# Minibinder variants against a TSP type-1 domain of mouse THSD7B

The surface covered by the binder ran from a group of strands, across neighbouring loops, to a short helix. It belonged to a TSP type-1 domain of mouse thrombospondin type-1 domain-containing protein 7B (THSD7B). All structures and binding outcomes here were predicted computationally, and none was measured.

Target sequence: SYRWKPQKWSSCILVPESIRQGRTGTSEACGKGLQTRAVSCISDDNQSAEMTECLKQMNGMPPLVQECTIPCR

Starting binder, 79 residues: SVPDDKARIVKVLRQLRVILEDLRGKIPVSMYRGGARFIRLVRAFIDASNDPETIATLLQNVQRLRDGSREYRDIVLAQ

In silico complex, binder last:
């Protein structure tokens, strides 16, 4: 069988102001952002596998992109 | 280049959207909605980032996902 293997998340990056609710300003030092990571499919013996094998199992793929927050303090 | 890589990501996202719509009604609603959210979040990410390595890595990941998703769709639709 096969399983998803996610890598570490990237740094959180701020999103365009059109997405940032409740925080406005000329400096984008903090607030809502997005982060990304690689996700691979691996076999039971920890070898690289095609993504299709993991998709066929209908186990939800870990997110490749997600929302995150850069603290304002 | 970052603009070239972003243009390629946009193209892959369009391809992923076609695949997702082909699967609509044939996969759980939660899976469909998760895919749609993923496409939106990737588009927002590339609008916000100009880091060359991050963008290049994202391109590779979405290309692999597109290829796997296309094969998965073909399997599902053949059922």

Binder helix 2 lay along the target's strands, while helix 3 faced its short helix. Each round applied swaps to the best design so far, called the baseline.

## 1. V42S+S49W

Binder V42, in helix 2, rested against target V65, and binder loop residue S49 grazed target I13. Built into the baseline, the swaps probably loosened predicted binding, and they were not kept. W49 packed against I13, but S42 hardly reached V65. Losing that nonpolar contact may have outweighed anything the tryptophan added.

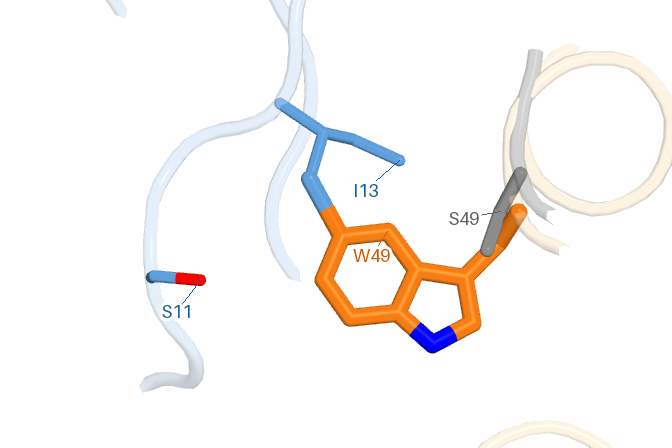
S49W near target S11 and I13, with the old side chain gray, the new one orange and target residues blue. Dashes in these pictures mark polar contacts in a single prediction; the text goes by what most predictions agree on, which may be fewer bonds.

## 2. R37N+L41V

In binder helix 2, R37 formed a salt bridge with target E67, and L41 lay against target V65. The variant's complex was predicted to be far looser than the baseline's. It had no reliable binding arrangement from which to read contacts. Both swaps shortened side chains and one removed a charge, so either could have weakened the hold on the strand.

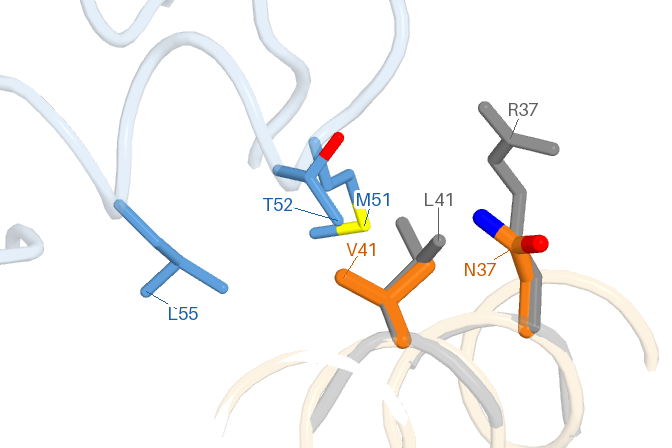
R37N+L41V, with the old binder overlaid on the new pose and target M51, T52 and L55 drawn.

## 3. F38M+L41I

Binder F38 and L41 covered target L64 and V65, respectively. The variant was predicted to associate less readily than the baseline, and its placement was uncertain. Both replacements were hydrophobic, which suggested that side-chain shape also mattered at one or both positions.

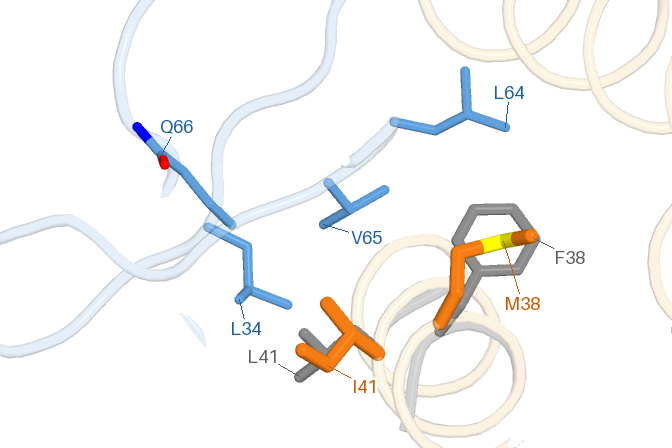
F38M+L41I with target L34, L64, V65 and Q66.

## 4. L41A+G68A

Binder L41 touched target V65, while G68, in binder helix 3, made a backbone hydrogen bond to target T52. In the prediction, this variant bound far less strongly than the baseline, which remained the starting design. No dependable pose emerged. Alanine may have been too short at position 41, too bulky where glycine let the helix approach closely, or both.

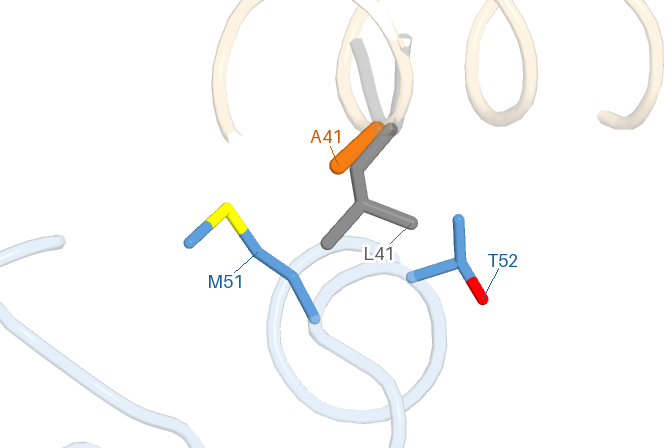
L41A, with the old binder overlaid on the new pose and target M51 and T52 drawn.

## 5. Q63E+R64E

In binder helix 3, Q63 had no consistent target contact, and R64 leaned on target M51. With both swaps, the binder was predicted to hold the target far more firmly, and it became the baseline. E64 kept the M51 contact, and E63 stayed out of the interface. Binder N61 gained a hydrogen bond to the backbone of target V39 and packing against target L64. The more negative charge may have helped seat the helix, though neither swap could be credited alone.

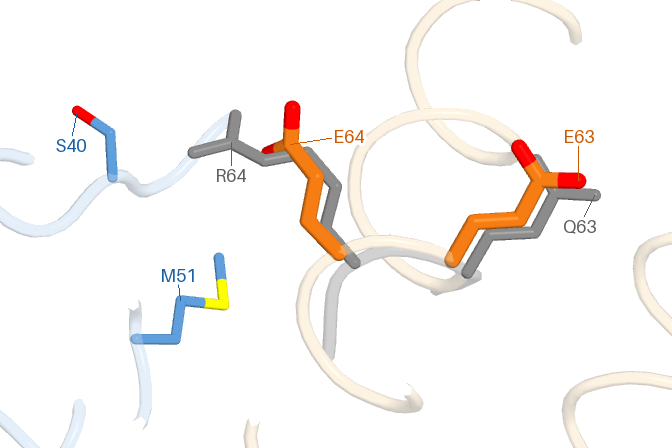
Q63E+R64E with target S40 and M51.

## 6. A48W+N61V

Binder A48, in helix 2, touched target V15. Binder N61 contacted target A38 and L64 and bonded to the V39 backbone. The swaps greatly loosened predicted binding and were dropped. The complex could not be modelled with confidence. A valine side chain cannot hydrogen-bond as asparagine does, and tryptophan may have crowded the space that alanine occupied.

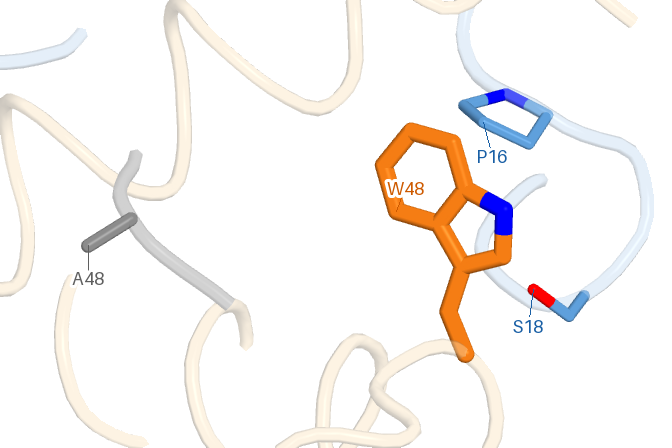
A48W, with the old binder overlaid on the new pose and target P16 and S18 drawn.

## 7. E71K+I75R

In binder helix 3, E71 touched and hydrogen-bonded to target T52, and I75 lay against target K56. The modelled complex was about as tight as the baseline's, so the baseline stood. K71 still touched T52 and formed a salt bridge with target E50, while R75 put a positive charge beside K56. The backbone hydrogen bond to T52 passed from binder G68 to Y72. The new attraction and repulsion may have cancelled.

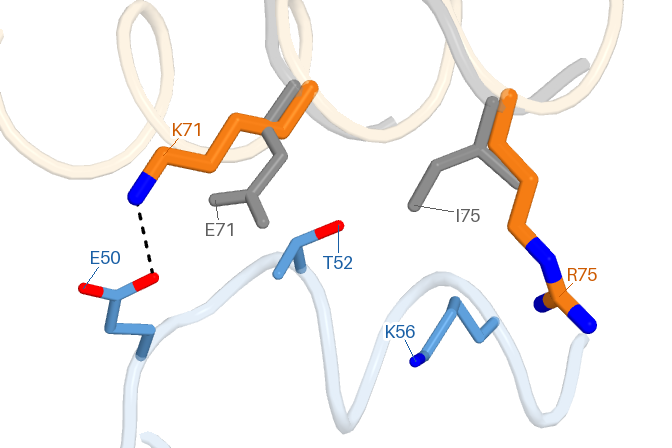
E71K+I75R with target E50, T52 and K56.

## 8. P28S+I75R

Binder loop residue P28 sat against target M58, and binder I75 against target K56. This variant was predicted to associate far less readily than the baseline. S28 made no lasting contact, and binder M31 also left M58. R75 again lay beside K56, binder E71 neared the like charge of target E50, and both hydrogen bonds to target T52 disappeared. Lost packing and uncompensated repulsion plausibly added together.

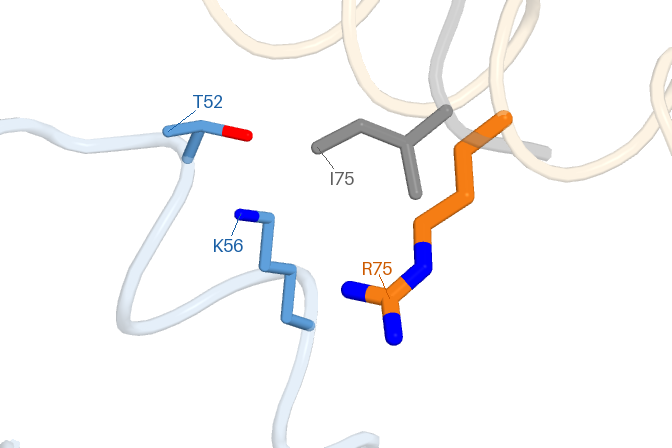
I75R with target T52 and K56.

## 9. A36E+Y72F

Binder A36, in helix 2, had no regular target partner, while Y72, in helix 3, covered target L55 and K56. The variant bound more strongly in the prediction and became the baseline. E36 stayed clear of the target, and F72 extended its contacts to target M58. Binder M31, F45 and L58 gained packing on target L55, V65 and L64, respectively, although binder R37 lost its salt bridge. A ring without a hydroxyl may have suited this largely nonpolar patch, but its effect was not separated from that of A36E.

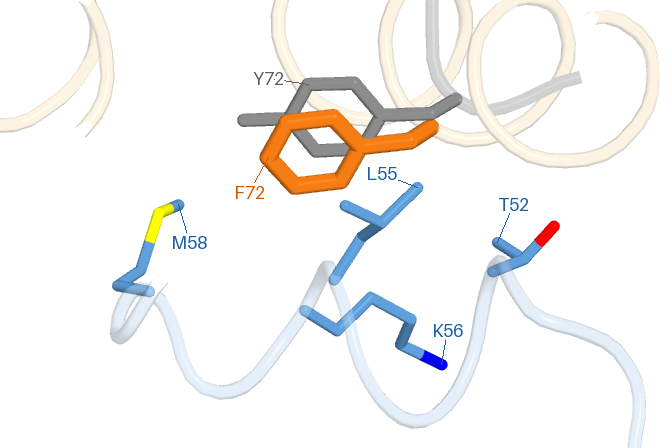
Y72F with target T52, L55, K56 and M58.

## 10. L41F+F45L

In binder helix 2, L41 met target V65, and F45 spanned target I13, L34, T36 and V65. With the two side chains exchanged, the binder was predicted to hold the target less firmly than the baseline did. F41 reached target L34, V65, Q66 and E67, but L45 kept only I13 and L34, and binder N61 lost its bond to target V39. The ring apparently could not do the same job one helical turn away.

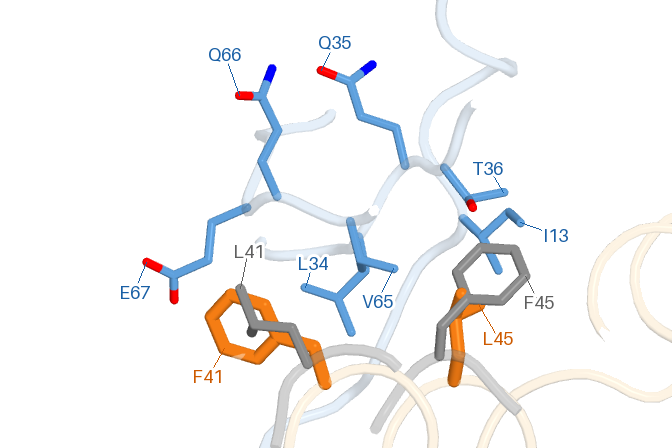
L41F+F45L with target I13, L34, T36, V65 and E67.

## 11. M31T+L41Y

Binder M31, in helix 2, nestled among target L55, M58 and G60, and binder L41 touched target V65. Introduced into the baseline, the swaps sharply loosened computed binding. Y41 added packing on target L34 and E67 and a hydrogen bond to E67. However, T31 had no stable contact, and binder P28 came off M58. Losing that hydrophobic cluster was a plausible cause, though the bulky tyrosine may have contributed.

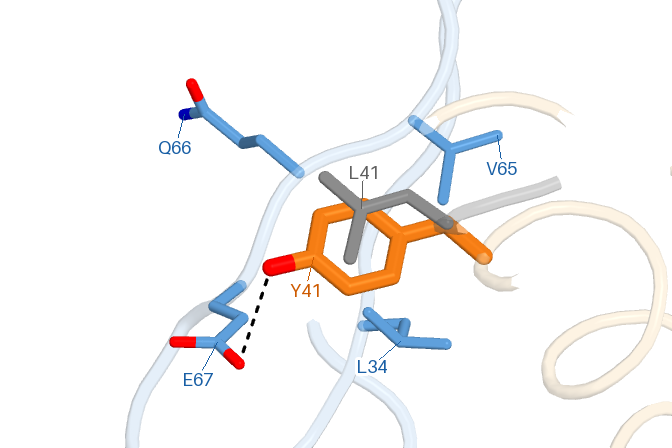
L41Y with target L34, V65, Q66 and E67.

## 12. V12T+R14Q

Neither V12 nor R14, in binder helix 1, consistently touched the target. The predicted complex was about as tight as the baseline's, and the swaps were not kept. Both new residues also stayed off the target, which probably explained the lack of effect.

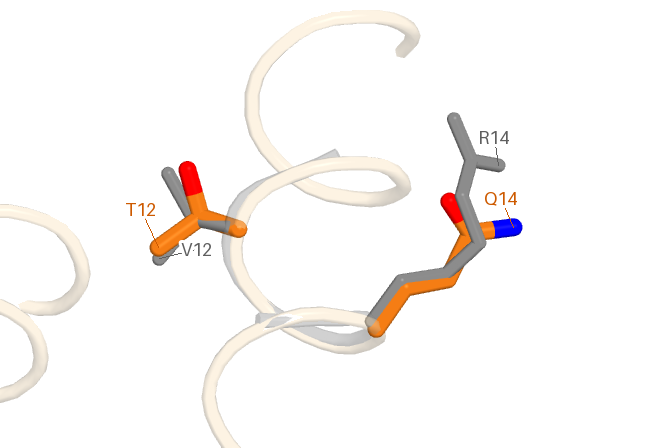
V12T+R14Q, with no target residue close enough to draw.

## 13. F38Q+E71K

Binder F38 lay against target M61 and L64, and binder E71 hydrogen-bonded to target T52. The variant was predicted to associate slightly more readily and became the baseline. Q38 touched target P63 and hydrogen-bonded to the backbone of target L64 and V65. K71 paired with target E50, and binder R37 regained its salt bridge to target E67. These polar contacts may have narrowly outweighed reduced packing on L64, with each swap's share unknown.

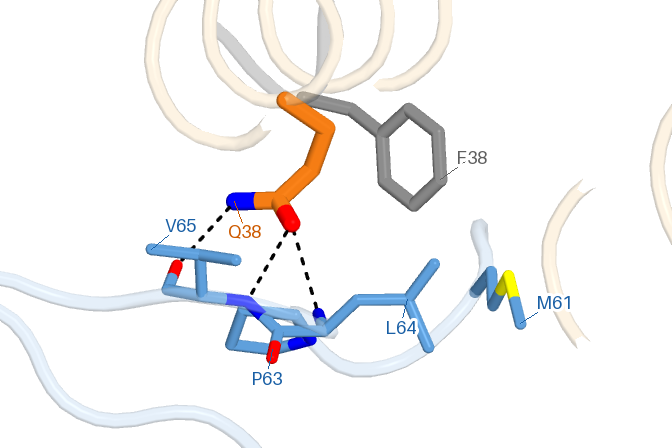
F38Q with target M61, P63, L64 and V65.

## 14. M31R+L58I

Binder M31 contacted target L55, M58 and G60, while L58, in binder helix 3, only brushed target T36 and L64. In the prediction, the variant bound less strongly than the baseline. R31 hydrogen-bonded to the backbone of target L55 and Q57, and I58 settled against T36, but binder P28 and F72 both lost target M58. As with threonine, a polar residue at position 31 seemed to disrupt the hydrophobic cluster.

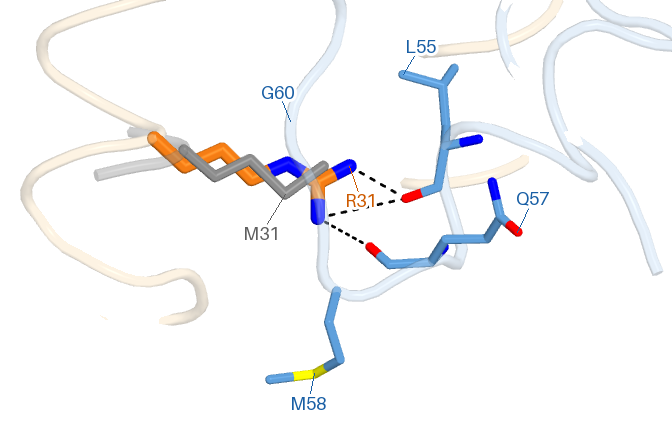
M31R with target L55, Q57, M58 and G60.

## 15. Q38W+E64S

Binder Q38 touched target P63 and bonded to the L64 and V65 backbone, and binder E64 rested on target M51. With these swaps, the binder was predicted to hold the target less firmly, so the baseline stood. W38 covered target M61 and L64 and bonded to the P62 backbone, while S64 kept M51. Binder R37 lost its salt bridge, and binder V42 left V65. The large ring may have shifted helix 2, and removing the charge at position 64 may also have hurt.

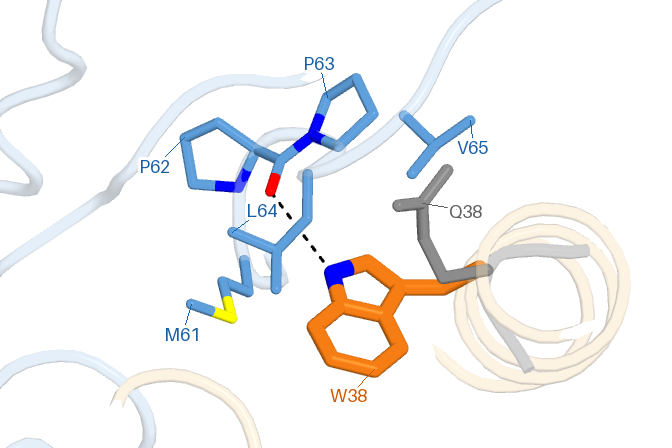
Q38W with target M61, P62, P63, L64 and V65.

## Final design and what the predictions favored

The best design came from round 13 and carried A36E+F38Q+Q63E+R64E+E71K+Y72F. Its interface was confidently modelled, and its predicted binding was far better than the starting binder's.

Final sequence: SVPDDKARIVKVLRQLRVILEDLRGKIPVSMYRGGERQIRLVRAFIDASNDPETIATLLQNVEELRDGSRKFRDIVLAQ

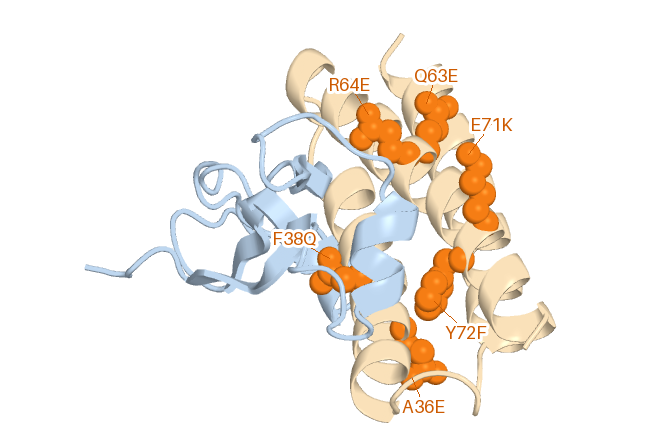
The final complex, with the target pale blue, the binder pale orange and side chains that differ from the start as orange spheres.

The predictions favored covering two hydrophobic patches. On the strand side, binder F45 spread its ring over target I13, L34, Q35, T36 and V65, with aliphatic binder L41 and V42 also on V65. Near the target's helix, nonpolar binder P28, M31, L65 and F72 together covered target M51, L55, M58 and M61.

Around these patches, the favored design used amide side chains at binder 38 and 61 to bond to the target backbone, and glycine at 68 beside target T52. Positive side chains at binder 37 and 71 paired with target E67 and E50. Glutamates at binder 63 and 64 together gave the largest predicted gain.

The predictions disfavored variants that replaced binder L41, put polar residues at 28 or 31, shrank F45, or placed tryptophan at 38 or 48. Arginine at binder 75, beside target K56, brought no evident benefit. Because all swaps came in pairs, these preferences for single positions remained inferences.